The target is ferrous iron transport protein A from an Oscillospiraceae bacterium, possibly a single domain of it: MFLSELRDNQSGVISSLNFDADFARRLSDMGFCNGEKVQKTCTAAFGSPMLYSAKDSEVALRRCDASRIEVTL

The starting design is an antibody Fv: VH: QVQLVETGGGLVQPGGSLRLSCEASEITISDYKMTWVRQAPGKGLEWVSLITSNGETYLSDSLKGRFTVSRDNSKNTMNLEMNSLRAGDTAVYYCARFNIGRGRNLDVWGQGTTVTVSS VL: AIQLTQSPSSLSASVGDRVTITCQATHDVYKELNWYQQKPGKAPKLLIYDASTLQTGVPSRFSGSGFGTTFTFTISSLQPEDIATYFCHQVSSDSMIFGPGTKVEIK

Computed backbone of the complex, before any changes:
């Protein structure tokens, strides 16, 4: 399933990042990499951006970017 | 199957008020973001309002101050209160579920209720 | 604010014809563009989201493509039941916008 499909307060473990190298590197630097547990903390009113936490970081992702990250529950 | 049913449409004079309701079945409406969309006769679709799962409300800029969207969780309904109605508000009013998981789109629609504003 | 245009505004085609509709956005929307079908007297129905992904239960003769500002919607082989108006749709950070629609008829 995709990270964008998590409900608010639901967690998943990252299994794939489907981005170009520059963006994938920035996400990895913030703790979004394969095997990391991430939690969806909230969603903006119109469905983008979506706020996620991983380790000590919080990241706002556009829904279209969150839909390119695969997770397992 | 998820269903949305709009009620409350009718004939109203300019300056009048009307309250539309959207009742959901097979889902708990407060778990979702919900929208109103309208369509004037022979015209395109126009977004009216959004209510979020936590109860925040948003209206199209042209309708602020005249329309209010709300939700009644005990009746599993979303409501649209329309005031100071004008001829330009004549339309079919649809409620729709705003899906955000697989795309950002309106994936379930009601059949609509007709509002006619005429003197 | 983002505006959507569609071309053509209407068209007539024969059963079996390939039909193509274009939607143009004034600003980059990435791939987040939807297509709806509205048959006469009926509510709209979601066909395509994220430019090219078919909604569950939608026939495979419908397809979409595009990225950024230009999007196309295609019916590969027009059927009588495809008589409808087709709308593109985009969700922004504070509103939702529909294209003006393209009316499709059988000649």
């Amino acid at each position: 399933m995709f990270l964008s499909e998590l409900r608010d307060n639901q967690s998943g473990v990252i299994s794939s990042l489907n981005f170009d190298a520059d963006f994938a590197r920035r996400l990895s630097d913030m703790g979004f990499c394969n095997g990391e547990k991430v939690q969806k903390t909230c969603t903006a009113a119109f469905g983008s951006p979506m706020l996620y936490s991983a380790k000590d970081s919080e990241v706002a992702l556009r829904r279209c970017d969150a839909s390119r990250i695969e997770v397992t529950l | 199957q998820v269903q949305l049913v709009e009620t409350g449409g009718g004939l109203v004079q300019p300056g009048g008020s009307l309250r539309l309701s959207c009742e959901a079945s097979e889902i708990t409406i407060s778990d979702y973001k919900m929208t109103w969309v309208r369509q004037a006769p022979g015209k395109g679709l126009e977004w009216v309002s959004l209510i979020t799962s936590n109860g925040e409300t948003y209206l199209s800029d042209s309708l602020k101050g005249r329309f209010t969207v709300s939700r009644d969780n005990s009746k599993n309904t979303m409501n649209l209160e329309m005031n100071s109605l004008r001829a330009g508000d004549t339309a079919v009013y649809y409620c729709a579920r705003f899906n955000i998981g697989r795309g950002r789109n309106l994936d379930v629609w009601g059949q609509g209720t007709t509002v006619t504003v005429s003197s | 604010a983002i505006q959507l245009t569609q071309s053509p505004s209407s068209l007539s085609a024969s059963v079996g014809d390939r039909v193509t509709i274009t939607c143009q956005a004034t600003h980059d929307v990435y791939k987040e563009l939807n297509w709806y079908q509205q048959k006469p007297g009926k509510a709209p129905k979601l066909l395509i989201y994220d430019a090219s992904t078919l909604q569950t239960g939608v026939p495979s003769r419908f397809s979409g493509s595009g990225f950024g500002t230009t999007f196309t919607f295609t019916i590969s082989s027009l059927q009588p039941e495809d008589i409808a108006t087709y709308f593109c749709h985009q969700v922004s950070s504070d509103s939702m916008i529909f294209g003006p629609g393209t009316k499709v008829e059988i000649k």

The site combines a target loop running from Ala44 through Phe46 to Ser48 with helical stretches around Arg63 and Glu5. Antibody residues carry H: or L: for heavy or light chain and are numbered sequentially along each chain; residues without a prefix belong to the target. All structures and effects here are computed predictions, and no binding has been measured. Each mutant is built on and compared with the working design, the best so far.

H:Thr52 rests against Ala45, and L:Met96 grazes Phe46. What follows from H:p.Thr52Gln + L:p.Met96Asn?

Prediction: The mutant comes out behind. It cannot be placed reliably on the target, so its contacts are unknown and neither mutation can be singled out.

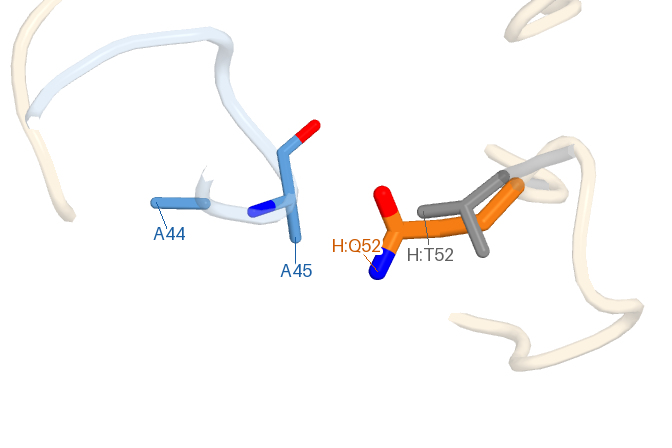
H:p.Thr52Gln overlaid on the earlier pose near Ala44 and Ala45, with the old side chain gray, the new one orange and target residues blue. Here and below, any dashes link polar atoms that lie close in one sampled model; the description keeps to bonds found in a majority of the models.

L:Val91 lies against the ring of Phe46. What does L:p.Val91Glu do?

Prediction: The effect is strongly negative, and no dependable pose emerges. A carboxylate beside a phenyl ring probably gives up water without finding a polar partner.

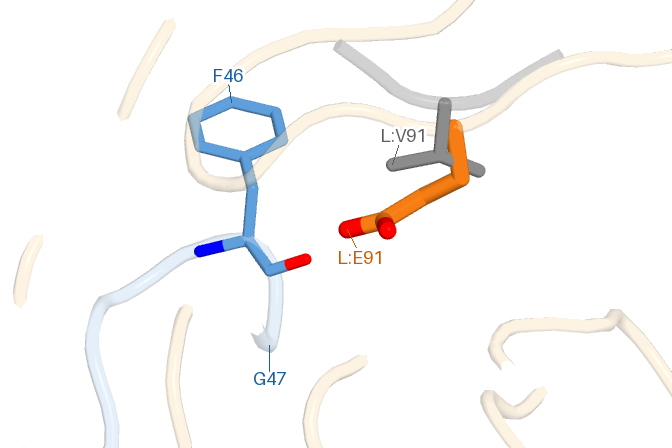
L:p.Val91Glu overlaid on the earlier pose, with Phe46 and Gly47.

L:Ser95 only brushes Phe46. How does L:p.Ser95Thr fare?

Prediction: It comes out about level and is not kept. Threonine adds a methyl group, but the contact stays marginal.

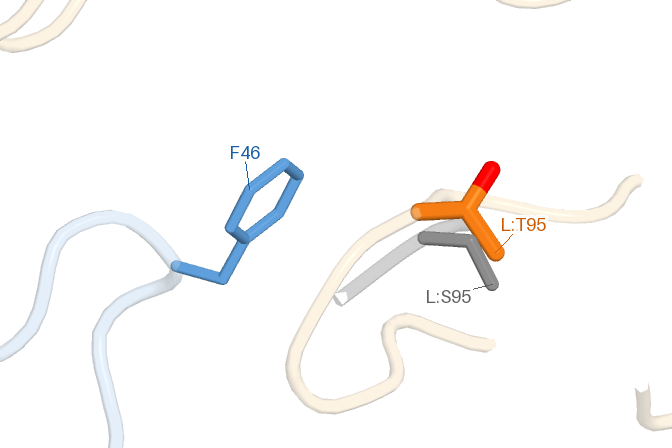
L:p.Ser95Thr beside Phe46.

L:Ser92 also sits at the fringe of Phe46. What about L:p.Ser92Asn?

Prediction: The effect is essentially neutral, and serine stays. Asparagine is just as peripheral, so this exchange of polar groups seems to matter little.

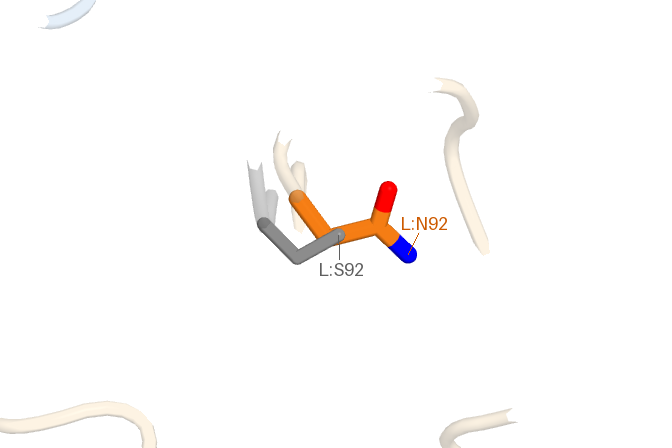
L:p.Ser92Asn, with no target residue near enough to draw.

H:Tyr58 covers Ala45 and Phe46, and H:Phe98 also meets Phe46. Where does H:p.Tyr58Lys + H:p.Phe98Asn lead?

Prediction: The pair is predicted to diminish binding sharply and yields no trustworthy pose. Replacing two rings with charged and polar groups plausibly dismantles the nonpolar enclosure of Phe46, though each mutation's share is unknown.

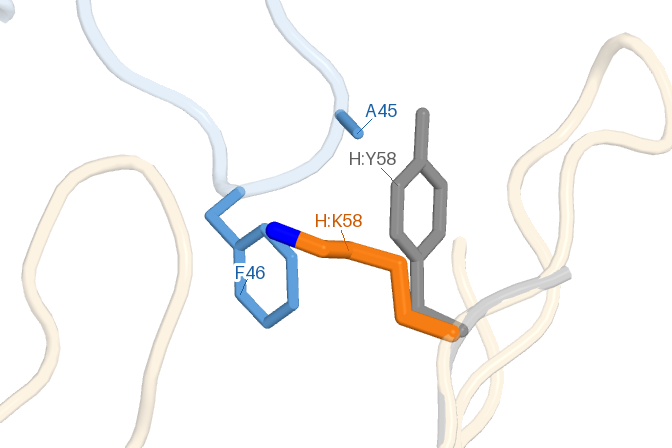
H:p.Tyr58Lys superimposed on the earlier pose, with Ala45 and Phe46.

H:Lys33 leans on Ala45 and hydrogen-bonds to the backbone of Ala44 and Ala45, while L:Ser92 skims Phe46. What is the effect of H:p.Lys33Leu + L:p.Ser92Asp?

Prediction: It is negative, and the placement becomes uncertain. Leucine's side chain cannot donate those hydrogen bonds, and aspartate may bring charge near Phe46; either could be responsible.

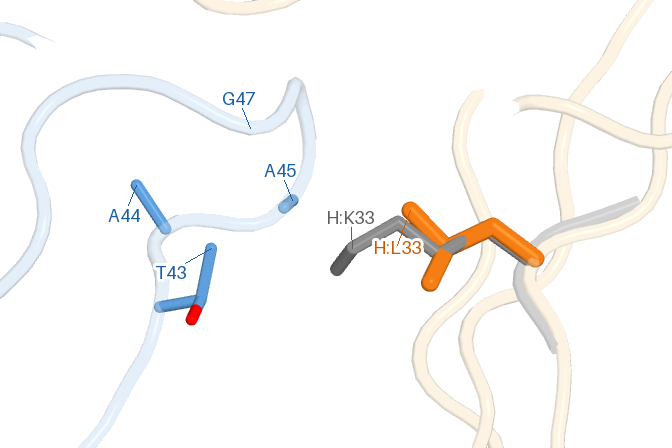
H:p.Lys33Leu superimposed on the earlier pose, with Thr43, Ala44, Ala45 and Gly47.

L:Tyr30, in the light chain's first binding loop, contacts Cys64. How does L:p.Tyr30Met compare?

Prediction: It comes out behind, with no reliable pose to explain why. Flexible methionine may lose the ring's packing and offer nothing in exchange.

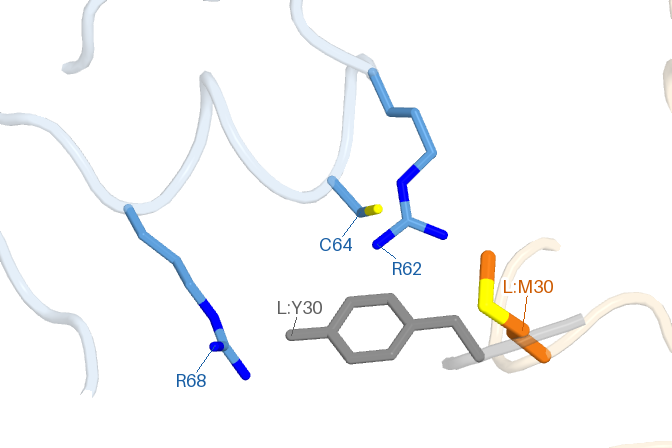
L:p.Tyr30Met with Arg62, Cys64 and Arg68.

With L:Tyr30 still on Cys64 and L:Met96 hardly reaching Phe46, what comes of L:p.Tyr30Trp + L:p.Met96Ile?

Prediction: This mutant is predicted to boost binding and becomes the working design. L:Trp30 spreads across Arg63, Cys64 and Ser67, and L:Ile96 settles against Phe46. The broader ring, the branched aliphatic side chain or both may account for the gain. Elsewhere, L:Lys31 comes near the likewise positive Arg63, H:Gly101 loses a backbone hydrogen bond to Ser4, and H:Arg102 loses its packing and salt bridge with Glu5.

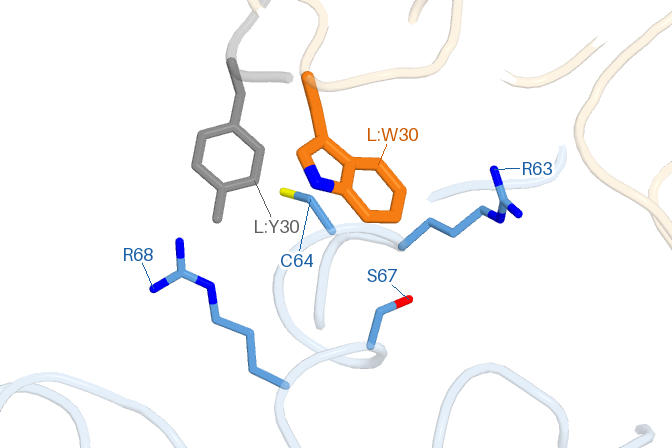
L:p.Tyr30Trp with Arg63, Cys64, Ser67 and Arg68.

H:Tyr58 lies over Ala45 and Phe46, and L:Asp50 forms a salt bridge with Arg63. What happens with H:p.Tyr58Phe + L:p.Asp50Tyr?

Prediction: The mutant falls far behind, and its pose is unresolved. Removing a charge partner of Arg63 seems a likelier cause than removing a hydroxyl, but the two are not tested apart.

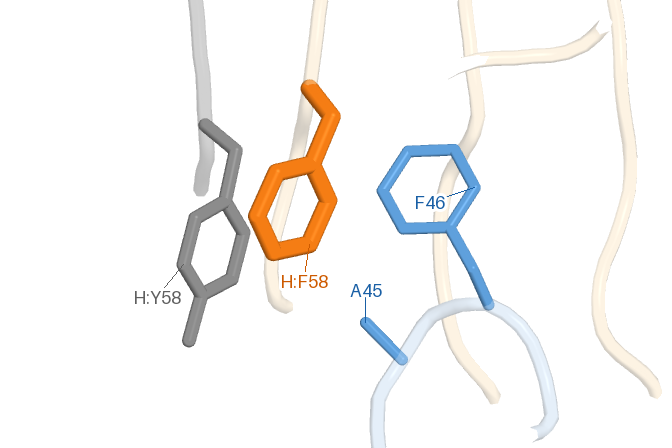
H:p.Tyr58Phe beside Ala45 and Phe46.

H:Gly101, in the heavy chain's third binding loop, now has no consistent target contact. What does H:p.Gly101Gln change?

Prediction: The effect is positive, and the mutation joins the working design. Glutamine rests against Arg7, probably helping by reaching surface that glycine, lacking a side chain, cannot.

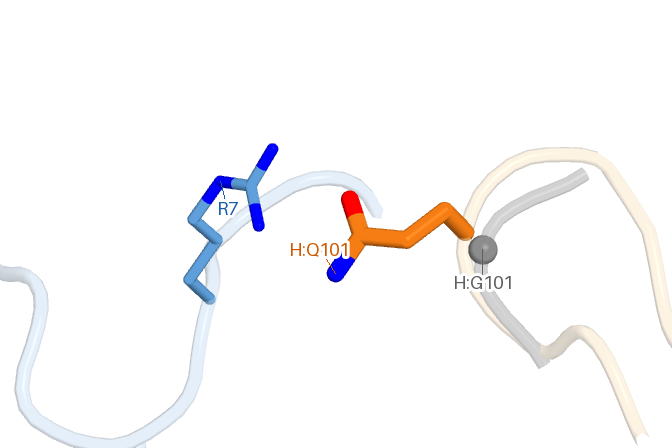
H:p.Gly101Gln beside Arg7.

Next door, H:Ile100 sits against Thr43 and Gly47. How does H:p.Ile100Met turn out?

Prediction: It is predicted to diminish binding. Methionine touches the same two residues, so the contacts do not explain the loss; perhaps stiffer, branched isoleucine costs less to hold in place.

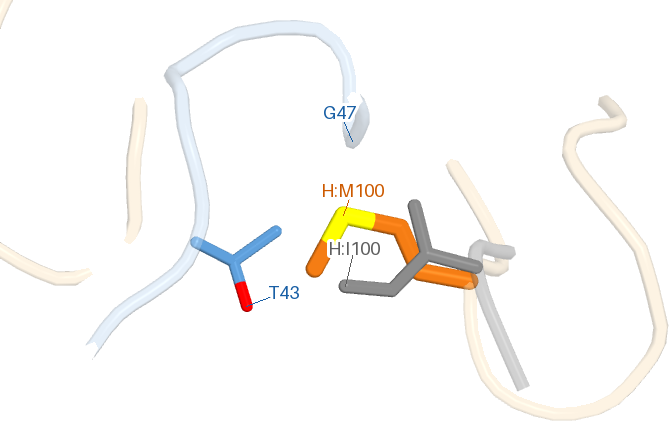
H:p.Ile100Met with Thr43 and Gly47.

H:Arg104 hydrogen-bonds to the Phe46 backbone and lies along Gly47 and Ser48, while L:Ser93 grazes Phe46 and Ser48. What results from H:p.Arg104Gln + L:p.Ser93Met?

Prediction: The effect is large and negative. H:Gln104 keeps the hydrogen bond and the Gly47 contact but loses Ser48, and L:Met93 meets Pro49. Arginine's reach may matter beyond its hydrogen bond, although the added bulk of methionine could also be at fault.

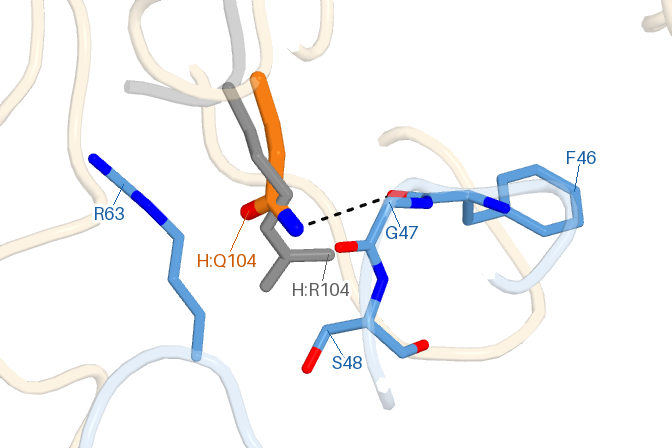
H:p.Arg104Gln with Phe46, Gly47, Ser48 and Arg63.

H:Phe98 presses against Phe46. What should we expect of H:p.Phe98His?

Prediction: Histidine comes out behind. It gains a hydrogen bond to the Phe46 backbone but gives up the packing, suggesting that a nonpolar ring is worth more here than a polar link.

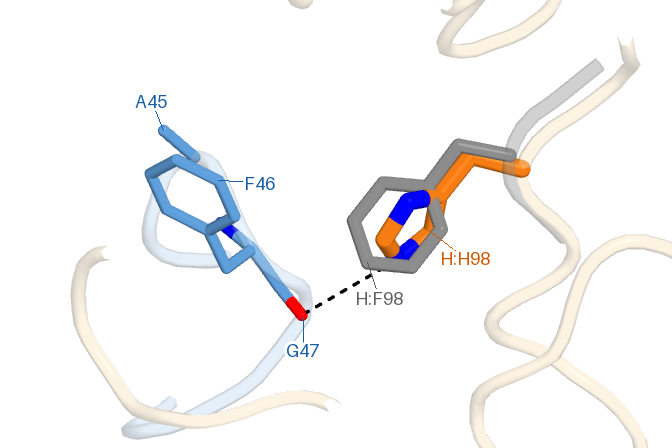
H:p.Phe98His with Ala45, Phe46 and Gly47.

H:Tyr58 and H:Phe98 both flank Phe46, the former also touching Ala45. How about H:p.Tyr58His + H:p.Phe98Tyr?

Prediction: Together they are predicted to diminish binding. Both rings keep their contacts, and H:Tyr98 adds a hydrogen bond to the Phe46 backbone, so the contacts offer no clear cause. Burying more polar rings may cost more than that bond returns.

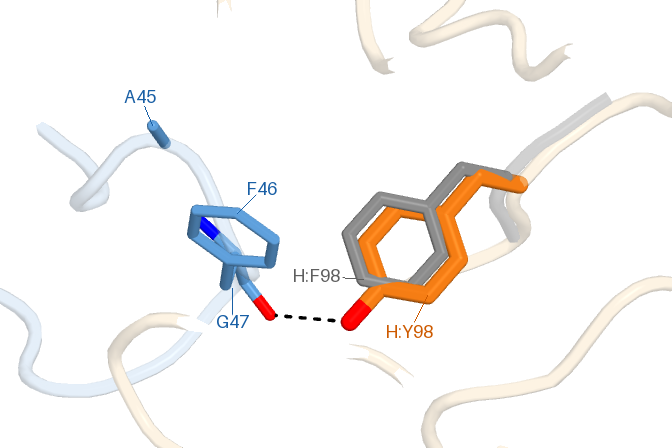
H:p.Phe98Tyr with Ala45, Phe46 and Gly47.

Given H:Tyr58 on Ala45 and Phe46, and L:Ser93 at the edge of Phe46 and Ser48, where does H:p.Tyr58Ile + L:p.Ser93Tyr land?

Prediction: It finishes roughly even and is not adopted. H:Ile58 holds Phe46 but not Ala45, and L:Tyr93 remains peripheral. Unless the mutations offset each other, position H:58 appears able to do without an aromatic ring.

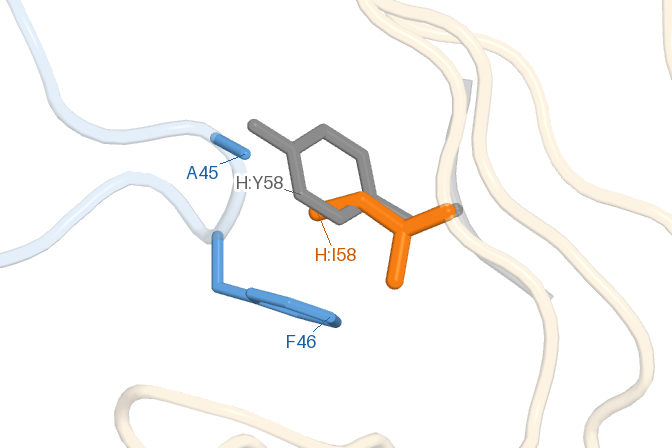
H:p.Tyr58Ile beside Ala45 and Phe46.

L:Trp30 spans Arg63, Cys64 and Ser67. What does L:p.Trp30Asp bring?

Prediction: The mutant comes out ahead and becomes the working design. Aspartate still touches Cys64 and forms salt bridges with Arg62 and Arg68. In addition, H:Gln101 hydrogen-bonds to the Glu5 backbone, H:Arg104 meets Arg63, and L:Lys31 hydrogen-bonds to Ser67. Matching the charge of this arginine-rich patch seems more valuable than covering it with a large ring.

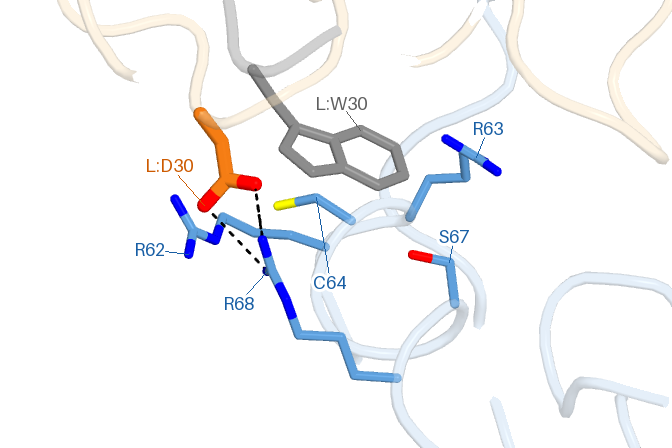
L:p.Trp30Asp with Arg62, Arg63, Cys64, Ser67 and Arg68.

H:Gly103 makes only glancing contact with Arg63. What is the consequence of H:p.Gly103Asn?

Prediction: The effect is strongly negative. Asparagine also just skims Arg63, but the hydrogen bonds from H:Lys33 to Ala44 and from L:Lys31 to Ser67 disappear, as does the salt bridge between L:Asp30 and Arg62. Glycine may permit a loop shape on which the wider fit depends.

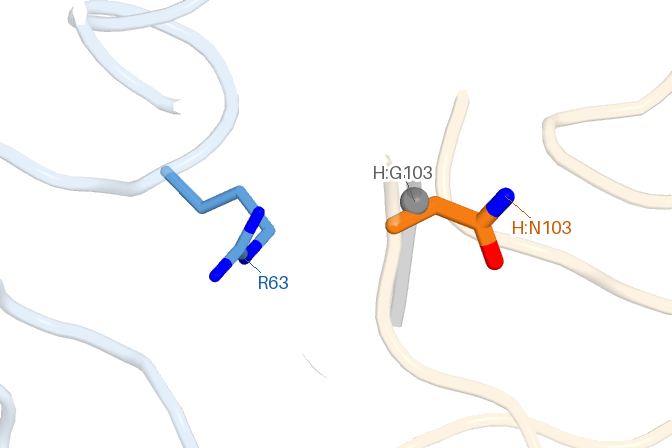
H:p.Gly103Asn beside Arg63.

H:Arg104 now runs along Gly47, Ser48 and Arg63 while hydrogen-bonding to the Phe46 backbone. How does H:p.Arg104Ser do?

Prediction: It comes out behind. Serine scarcely reaches Phe46 or Arg63 and is probably too short to stand in for arginine. A contact from H:Ile100 to Met50 and a restored salt bridge from H:Arg102 to Glu5 do not make up the difference.

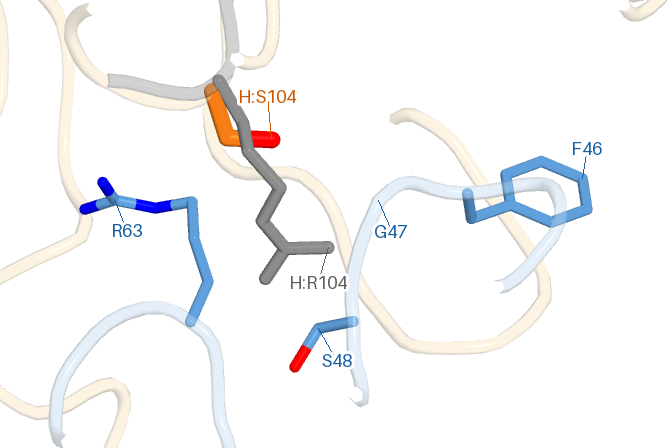
H:p.Arg104Ser with Phe46, Gly47, Ser48 and Arg63.

The best design overall carries H:p.Gly101Gln + L:p.Tyr30Asp + L:p.Met96Ile and comes out far ahead of the start in the prediction, with a confidently modelled interface: VH: QVQLVETGGGLVQPGGSLRLSCEASEITISDYKMTWVRQAPGKGLEWVSLITSNGETYLSDSLKGRFTVSRDNSKNTMNLEMNSLRAGDTAVYYCARFNIQRGRNLDVWGQGTTVTVSS VL: AIQLTQSPSSLSASVGDRVTITCQATHDVDKELNWYQQKPGKAPKLLIYDASTLQTGVPSRFSGSGFGTTFTFTISSLQPEDIATYFCHQVSSDSIIFGPGTKVEIK

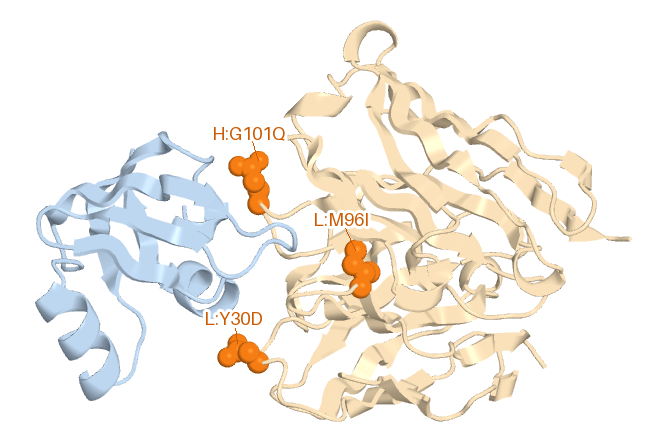
The final complex, with the target pale blue, the antibody pale orange and side chains that differ from the start as orange spheres.

What, then, does this target want from a binder? The predictions favor a largely nonpolar enclosure for Phe46, built from H:Trp47, H:Leu50, H:Tyr58, H:Phe98, L:Val91 and L:Ile96, although the isoleucine is never tested alone. Phenylalanine is preferred at H:98, while H:58 may accept another hydrophobic shape. Along the same target loop, the long side chains of H:Lys33 and H:Arg104 supply hydrogen bonds to the backbone, and branched H:Ile100 covers Thr43 and Gly47.

At the target's arginines, the predictions favor acidic partners: L:Asp30 for Arg62 and Arg68, with L:Glu32 and L:Asp50 retained for Arg63. They also favor glutamine at H:101, reaching Glu5 and Arg7, and glycine at H:103. They argue against putting charged or more polar side chains into the Phe46 enclosure, even for an extra hydrogen bond, and against shortening H:Arg104 or assuming that a glycine with little contact is free to change.